A histidine on the face of a helix is the landmark of this binding site. The target is an HPt domain-containing protein from Eubacteriales, and HPt domains use a conserved histidine to relay phosphoryl groups.

Target sequence: MNQEIKEELSAAGVNMKEALERLMNNEMLLERLLIKFKADKNFEGLEKALGEQKYEEAFHCAHTLKGVAGNLGMEKLMEADIVVVEKLRSQNYDGIETDMEAVRNAYTSVMDVIQKIG

Starting nanobody (VHH) binder: QLQLVETGGGLVKPGGSLRLSCVVSGFDFDDLPLAWVRQAPGKELEWVSSILVYDGRAYYEDSVKGRFTISTDNAKNTLYLQMSSLKPEDTAVYYCARAMLLADGFYILHWGQGTQVTVSS

Predicted structure:
């Protein structure tokens, strides 16, 4: 993964140092997992489940996305997603549409860069 | 430091039972899926079972369905594998693992030292 892509990931809210440390400094593994993330269905599933008021499924999608984002160093996405996870956990949905705007912005920013990998 | 410490292996006869335990430390216990993987002599690492700790959804390899049960005790940060109706082909080193759920399945990030299970007459 070239330096320009690494800089773009950092600009999209990815903590590259943390991501590598979590993967024992295995840069090839990080690149492979980022490529696998291109096929992520959790954000789309979260939006769909919220629109259908299927809050248990929404929680599954949001929690899975949080775990993946956190372990791939996607700090901006993870931090936005945590807010949604905790609202779903507490069954308090006030302002969740605004919180989802933050998730969407962080998700599209990182995904736009990831599309350029491999 | 993330640590995964497996115990409970041993020698059992075919048809017998064992319960494996894994104490997890160094990260939030329910943050990622946890898994059991195994490696039989001369074979590659094989995924056995995973659990989504936060809601208890469990997944199993076909060959162990109905015989093995994955579970957690969140208060003790402990993962379990209850093995029943054990067969000689279950003989392996069993590893507790931290996994990531992606669109096409579970990806093992790292695992512990392992515990030997031997199923023999």
């Amino acid at each position: 993964m070239n330096q320009e892509i690494k800089e773009e990931l950092s600009a999209a809210g990815v903590n590259m140092k943390e991501a590598l440390e979590r993967l024992m400094n295995n840069e090839m593994l990080l690149e492979r997992l980022l490529i696998k993330f291109k096929a992520d269905k959790n954000f789309e599933g979260l939006e769909k489940a919220l629109g259908e008021q299927k809050y248990e499924e929404a929680f599954h999608c949001a929690h899975t996305l949080k775990g993946v984002a956190g372990n791939l160093g996607m700090e901006k996405l993870m931090e936005a997603d945590i807010v949604v996870v905790e609202k779903l956990r507490s069954q308090n949905y006030d302002g969740i549409e605004t919180d989802m705007e933050a998730v969407r912005n962080a998700y599209t920013s990182v995904m736009d860069v990831i599309q350029k990998i491999g | 430091q993330l640590q995964l410490v497996e115990t409970g292996g041993g020698l059992v006869k075919p048809g017998g039972s064992l319960r494996l335990s894994c104490v997890v430390s160094g990260f939030d216990f329910d943050d990622l899926p946890l898994a059991w993987v195994r490696q039989a002599p001369g074979k590659e690492l094989e995924w056995v079972s995973s659990i989504l700790v936060y809601d208890g959804r469990a997944y199993y390899e076909d060959s162990v369905k109905g015989r093995f049960t994955i579970s957690t005790d969140n208060a003790k940060n402990t993962l379990y594998l209850q093995m029943s109706s054990l067969k000689p082909e279950d003989t392996a080193v069993y590893y507790c693992a931290r996994a990531m759920l992606l669109a096409d399945g579970f990806y093992i990030l790292h695992w512990g030292q392992g515990t030997q299970v031997t199923v023999s007459s």

Nobody has measured binding here: every structure and every outcome is a computed prediction. Residues are numbered sequentially along each chain, not by an antibody scheme.

The landmark is target His63. In the starting model, the binder's CDR2 loop lies against it and nearby Phe59 and His60, while CDR3 reaches across target Lys36, Val68 and Leu72.

## Step 1: position 54

If I introduce p.Tyr54Phe, does predicted binding go down?

Prediction: No, it holds about steady. Binder Tyr54 rests against target Phe59, His60 and His63 and hydrogen-bonds to His60. Phenylalanine gives up that bond but keeps the packing, suggesting that the ring matters more than the hydroxyl. The starting design stays in place.

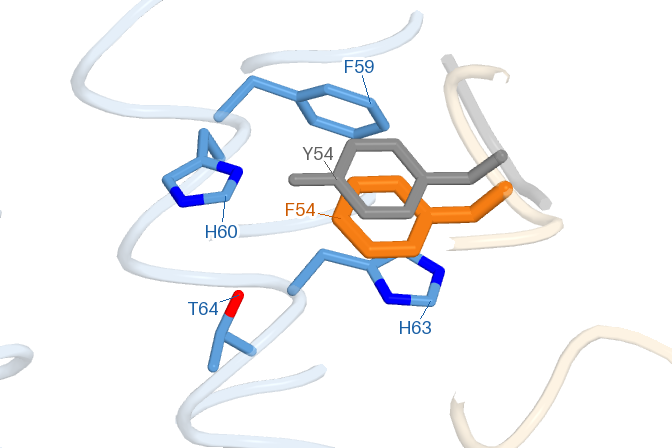
p.Tyr54Phe beside target Phe59, His60, His63 and Thr64, with the old side chain gray, the new one orange and target residues blue. Only one of the repeated predictions is pictured each time, with dashes for its possible hydrogen bonds; some don't hold up in repeat predictions, and the text doesn't count them.

## Step 2: position 54

Is the p.Tyr54Lys variant expected to gain or lose affinity?

Prediction: It likely loses a great deal, and no reliable bound arrangement emerges. A flexible, charged lysine is probably a poor substitute for a flat ring against target Phe59, His60 and His63.

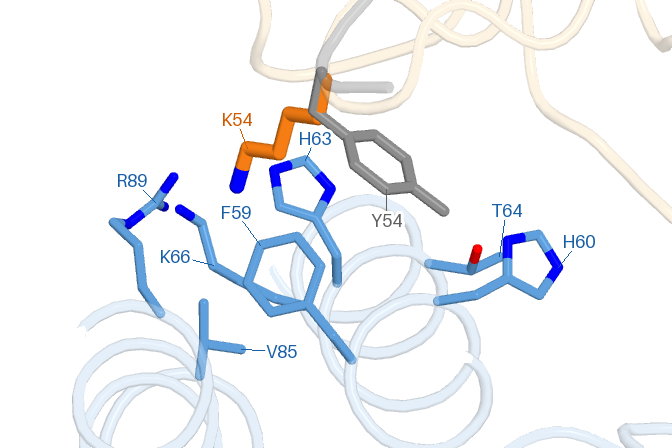
p.Tyr54Lys laid onto the earlier design's pose, near target Phe59, His60, His63 and Lys66.

## Step 3: positions 54, 98 and 107

Does p.Tyr54Arg + p.Arg98His + p.Tyr107Phe weaken or strengthen the modelled grip?

Prediction: It weakens it greatly, leaving the binder's placement uncertain. The substitutions remove the ring at binder position 54, the arginine that hydrogen-bonds to target Asn71, and the hydroxyl of a tyrosine bonded to target Lys36. Their separate costs are unknown.

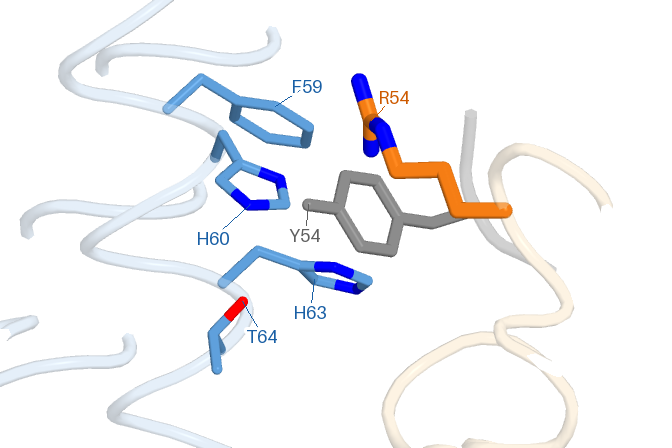
p.Tyr54Arg with target Phe59, His60, His63 and Thr64.

## Step 4: positions 102 and 107

Could p.Leu102Ala + p.Tyr107Trp boost predicted affinity?

Prediction: No, it likely reduces binding sharply, and the complex cannot be modelled with confidence. Binder Leu102 normally lies against target Lys36 and Val68, and binder Tyr107 also leans on Lys36. Alanine may leave a gap, tryptophan may crowd its neighbours, or both.

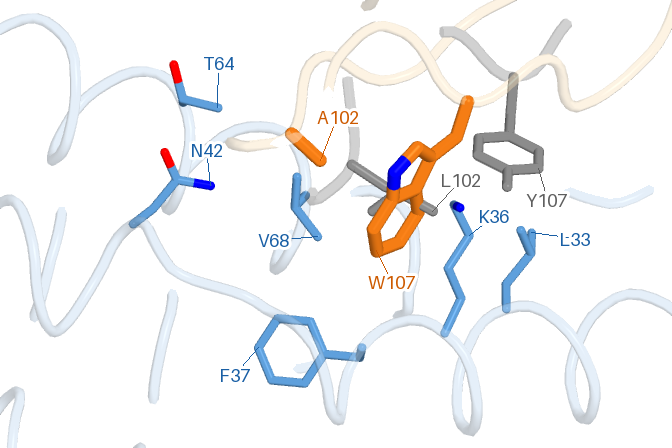
p.Leu102Ala + p.Tyr107Trp among target Leu33, Lys36, Phe37 and Val68.

## Step 5: positions 54, 100 and 101

If I introduce p.Tyr54His + p.Met100Phe + p.Leu101Thr, does computed binding go down?

Prediction: Yes, it drops steeply, with no dependable pose. Beforehand, binder Met100 fits against target Val68 and Leu72, while binder Leu101 only grazes Thr64 and Val68. A rigid ring at 100 could be responsible, as could the smaller, more polar residues at 54 and 101.

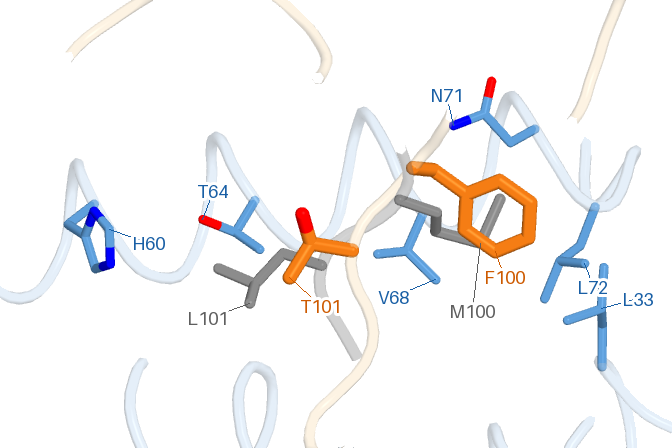
p.Met100Phe + p.Leu101Thr near target Thr64, Val68, Asn71 and Leu72.

## Step 6: position 103

Should we expect p.Ala103Trp to gain or lose affinity?

Prediction: It likely loses affinity. Tryptophan touches target Ala39 just as alanine does, with no new partner, and binder Met100 loses contact with target Leu72. The added bulk may nudge CDR3 out of its seat.

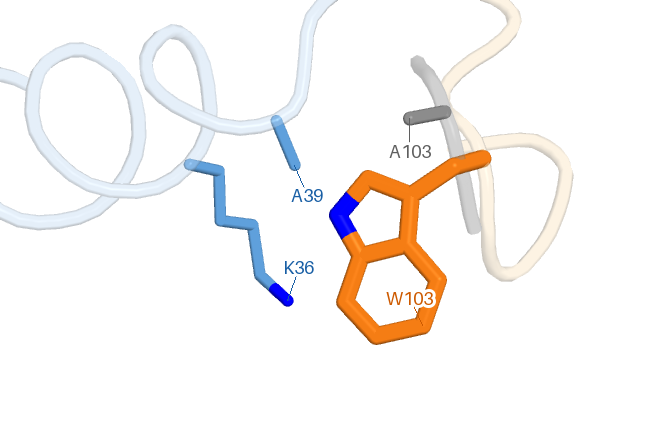
p.Ala103Trp beside target Lys36 and Ala39.

## Step 7: position 100

Does p.Met100Asn loosen or tighten the predicted grip?

Prediction: It loosens it severely, and the binder finds no convincing position. Target Val68 and Leu72 offer a hydrophobic surface to the long methionine side chain. Asparagine is probably too short and too polar to cover it.

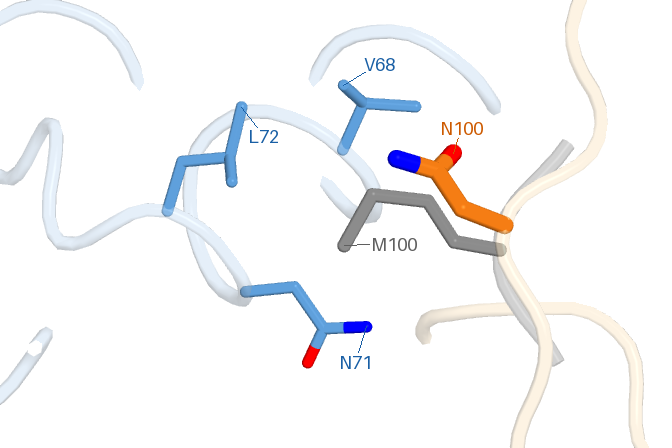
p.Met100Asn with target Val68, Asn71 and Leu72.

## Step 8: positions 30, 54 and 55

Could p.Asp30Glu + p.Tyr54Phe + p.Asp55Asn raise modelled affinity?

Prediction: Yes, it likely boosts binding, and this becomes the best design so far. Binder Asp55 only brushes target His60, whereas Asn55 hydrogen-bonds to it. Binder Phe54 keeps the ring packing, position 30 stays at the fringe of target His63, and binder Leu32 loses contact with target Gly67.

Since p.Tyr54Phe alone is about neutral, the new hydrogen bond is a plausible explanation, though no variant isolates it. All three substitutions carry forward.

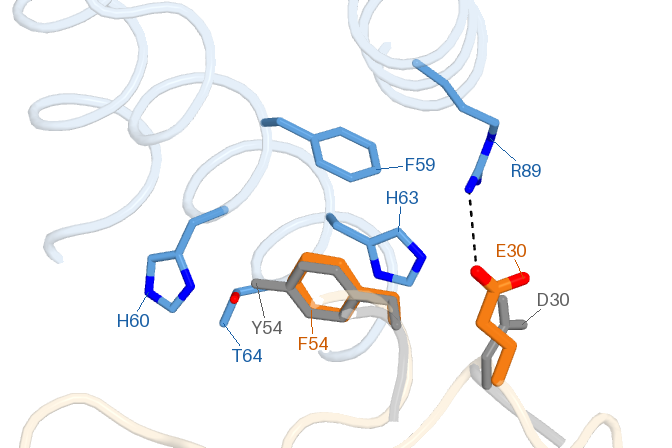
p.Asp30Glu + p.Tyr54Phe near target Phe59, His60, His63 and Arg89.

## Step 9: positions 57 and 98

If I add p.Arg57Ser + p.Arg98Tyr, does predicted binding fall?

Prediction: Yes, it falls a long way, and the pose becomes unreliable. Binder Arg57 forms a salt bridge with target Glu57 and both touches and hydrogen-bonds to target His60. Serine lacks the charge and reach for that role. Replacing binder Arg98, which bonds to target Asn71, may also contribute.

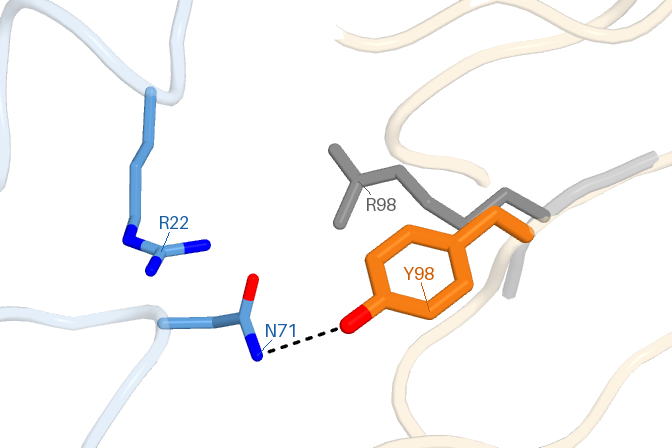
p.Arg98Tyr beside target Arg22 and Asn71.

## Step 10: position 104

Is p.Asp104Gly expected to gain or lose affinity for the target?

Prediction: It likely gains a great deal, and it joins the best design so far. Binder Asp104 has a salt bridge to target Lys36, while glycine makes no lasting contact. However, binder Leu102 now also packs against target Leu33, Phe37 and Asp40.

Glycine permits backbone shapes that other residues resist, so it may let CDR3 settle closer. That fit apparently outweighs the lost bridge, along with the loss of binder Tyr107's hydrogen bond to target Lys36 and binder Asp31's salt bridge to target Lys66.

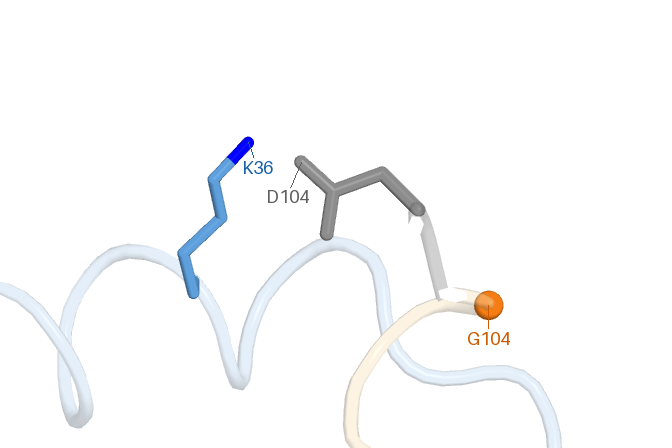
p.Asp104Gly beside target Lys36.

## Step 11: position 110

Does p.His110Phe weaken or strengthen the computed grip?

Prediction: Neither, it is essentially unchanged. By now binder His110 only skims target Arg22, and phenylalanine finds no steady partner, which suggests a peripheral position. Binder Arg98 loses its hydrogen bond to target Asn71 at little apparent cost. The substitution is not kept.

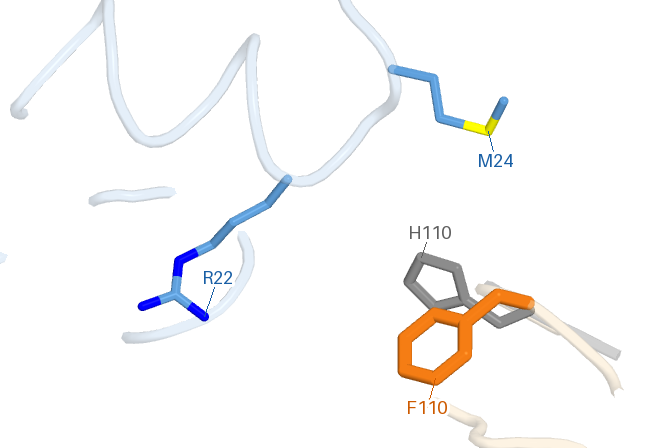
p.His110Phe near target Arg22 and Met24.

## Step 12: position 28

Could p.Asp28Ile improve predicted affinity?

Prediction: No, binding likely stays level. Neither side chain at this CDR1 position holds a contact with the target. The salt bridge from binder Asp31 to target Lys66 returns without a clear benefit, and the best design so far keeps Asp28.

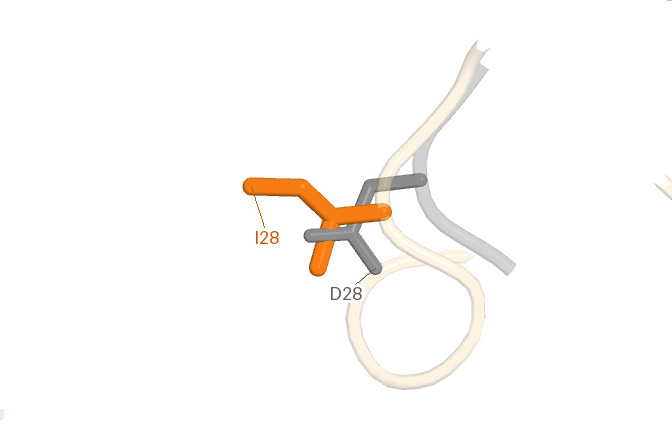
p.Asp28Ile, with no target residue close enough to draw.

## Step 13: positions 30, 59 and 102

If I introduce p.Glu30Thr + p.Tyr59Thr + p.Leu102Asn, does modelled binding go down?

Prediction: Yes, it drops heavily, leaving no trustworthy complex. Binder Glu30 only grazes target His63 and Arg89, and binder Tyr59 hardly meets target His60. Binder Leu102, however, nestles among target Leu33, Lys36, Phe37, Asp40 and Val68. A polar amide in that largely hydrophobic patch is the leading suspect, although it is not tested alone.

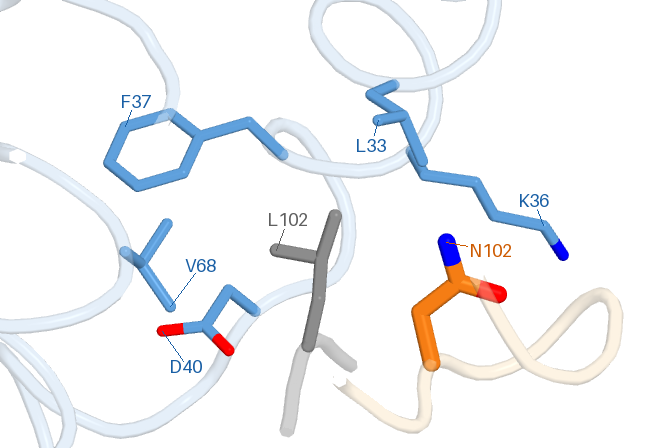
p.Leu102Asn laid onto the earlier design's pose, among target Leu33, Lys36, Phe37, Asp40 and Val68.

## Step 14: positions 54 and 57

Is the p.Phe54Asp + p.Arg57Asn variant predicted to gain or lose affinity?

Prediction: It likely loses much of it, and its docking is uncertain. The binder gives up both its ring against target Phe59, His60 and His63 and its positive partner for target Glu57. Either loss might be enough to unseat CDR2.

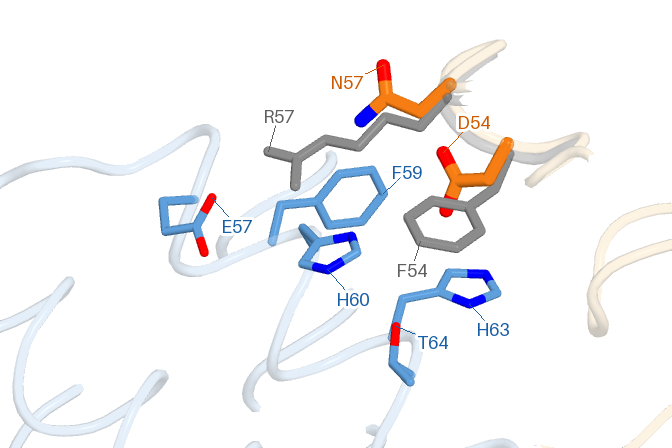
p.Phe54Asp + p.Arg57Asn overlaid on the earlier design's pose, with target Glu57, Phe59, His60 and His63.

## Step 15: position 54

Does p.Phe54Lys weaken or strengthen the binder's predicted hold?

Prediction: It weakens it greatly, with no well-defined pose. This echoes step 2: even with the improved CDR3, lysine apparently cannot replace a ring against target Phe59, His60 and His63.

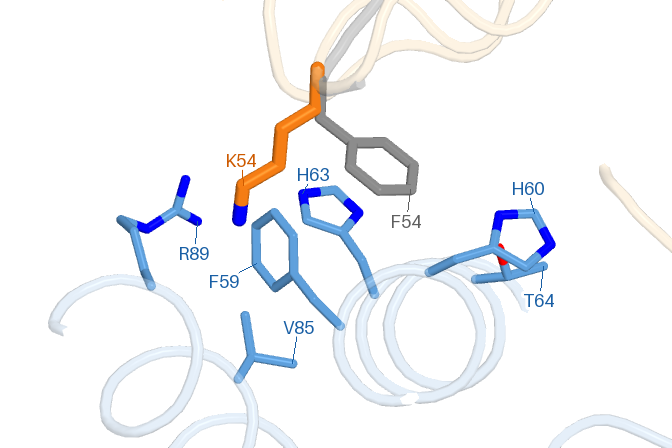
p.Phe54Lys laid onto the earlier design's pose, near target Phe59, His60, His63 and Arg89.

## Step 16: positions 31, 57 and 109

Could p.Asp31Tyr + p.Arg57Phe + p.Leu109Val boost computed affinity?

Prediction: No, it likely reduces binding severely, and the binder cannot be placed reliably. Beforehand, binder Asp31 lightly touches target His63 and Lys66, as binder Leu109 does target Leu23 and Asn71. Binder Arg57 seems to have more to lose, since phenylalanine cannot form its salt bridge with target Glu57, but the three effects cannot be separated.

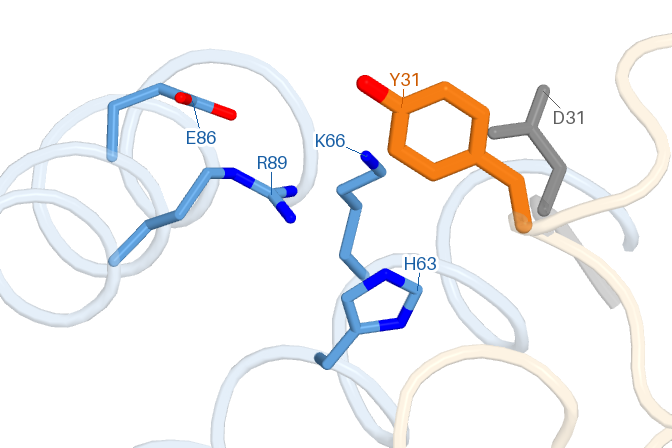
p.Asp31Tyr overlaid on the earlier design's pose, near target His63, Lys66, Glu86 and Arg89.

## Step 17: position 54

If I introduce p.Phe54Leu, does predicted binding decline?

Prediction: Yes, by a wide margin. Leucine still meets target Phe59 and His63 but misses His60. Binder Arg57 also loses its salt bridge to target Glu57, plus its hydrogen bond and packing with His60. Hydrophobicity alone seems insufficient: the flat ring may hold CDR2 where the arginine can reach its partners.

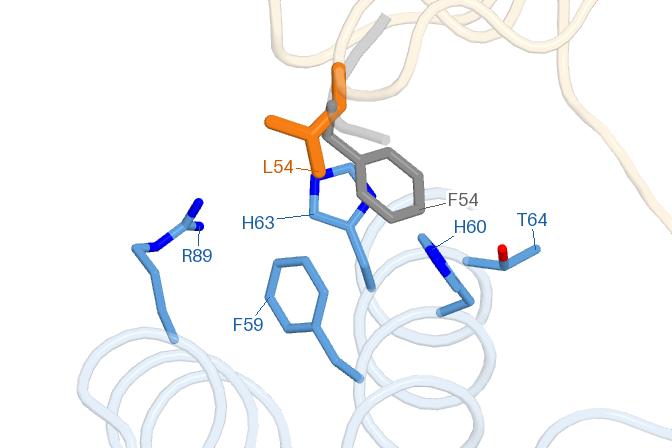
p.Phe54Leu with target Phe59, His60, His63 and Thr64.

## Step 18: positions 33 and 108

Should we expect p.Pro33Val + p.Ile108Phe to gain or lose affinity?

Prediction: It likely gains affinity, and both substitutions enter the best design so far. Neither binder position makes steady contact with the target, before or after. Binder Asp31 regains its salt bridge to target Lys66, but that also happens in step 12 without benefit, so the contacts do not explain the gain. An indirect effect on loop shape is possible.

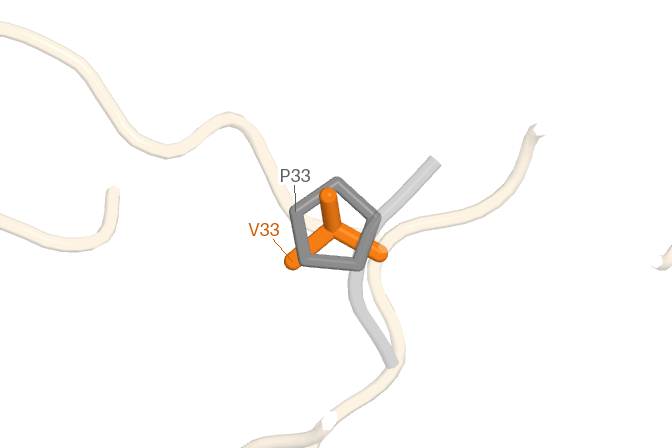
p.Pro33Val, with no target residue near enough to show.

## Step 19: position 107

Does p.Tyr107Leu loosen or tighten the modelled grip?

Prediction: It loosens it greatly. Leucine lies against target Leu33 and Lys36 as tyrosine does, yet binder Leu102 loses touch with target Leu33, and the backbone hydrogen bond between binder Ala103 and target Asp40 disappears. Tyrosine may brace the surrounding loop in a way that leucine cannot.

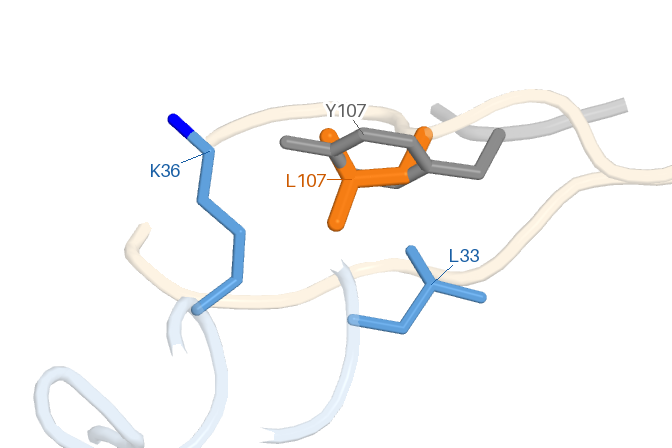
p.Tyr107Leu beside target Leu33 and Lys36.

## What this target wants

The best design overall comes from step 18 and carries p.Asp30Glu + p.Pro33Val + p.Tyr54Phe + p.Asp55Asn + p.Asp104Gly + p.Ile108Phe. It is predicted to bind far better than the start, with a confidently modelled interface.

Final sequence: QLQLVETGGGLVKPGGSLRLSCVVSGFDFEDLVLAWVRQAPGKELEWVSSILVFNGRAYYEDSVKGRFTISTDNAKNTLYLQMSSLKPEDTAVYYCARAMLLAGGFYFLHWGQGTQVTVSS

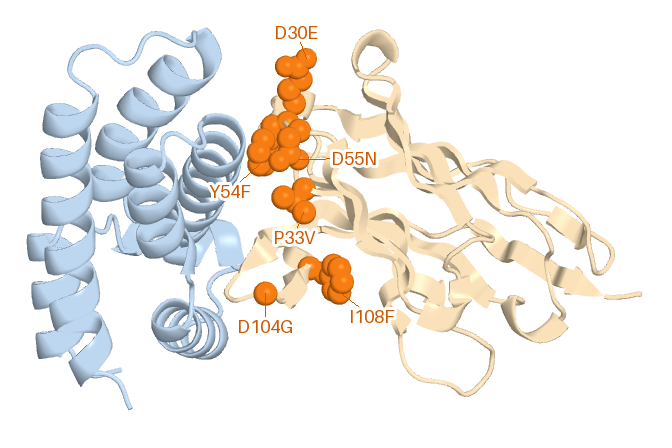
The whole final complex, with the target pale blue, the binder pale orange and side chains that differ from the start as orange spheres.

In CDR2, the predictions favor phenylalanine or tyrosine at binder position 54, against target Phe59, His60 and His63. Beside it, binder Asn55 hydrogen-bonds to target His60, and binder Arg57 engages target Glu57 and His60. Support for these two is less direct, because they change only alongside other positions.

In CDR3, they favor hydrophobic side chains: binder Met100 against target Leu33, Val68, Asn71 and Leu72, and binder Leu102 in the patch around target Phe37. They also favor a small alanine at 103, glycine at 104 and tyrosine at 107, probably because these help the loop seat closely. Binder Val33 and Phe108 help as a pair without steady target contact. Polar links from binder Asp31 to target Lys66 and from binder Arg98 to target Asn71 appear secondary.

The predictions argue against lysine or leucine at binder position 54, a short polar residue at 100, great bulk at 103 and leucine at 107. Less directly, they also argue against replacing Arg57 or making position 102 small or polar.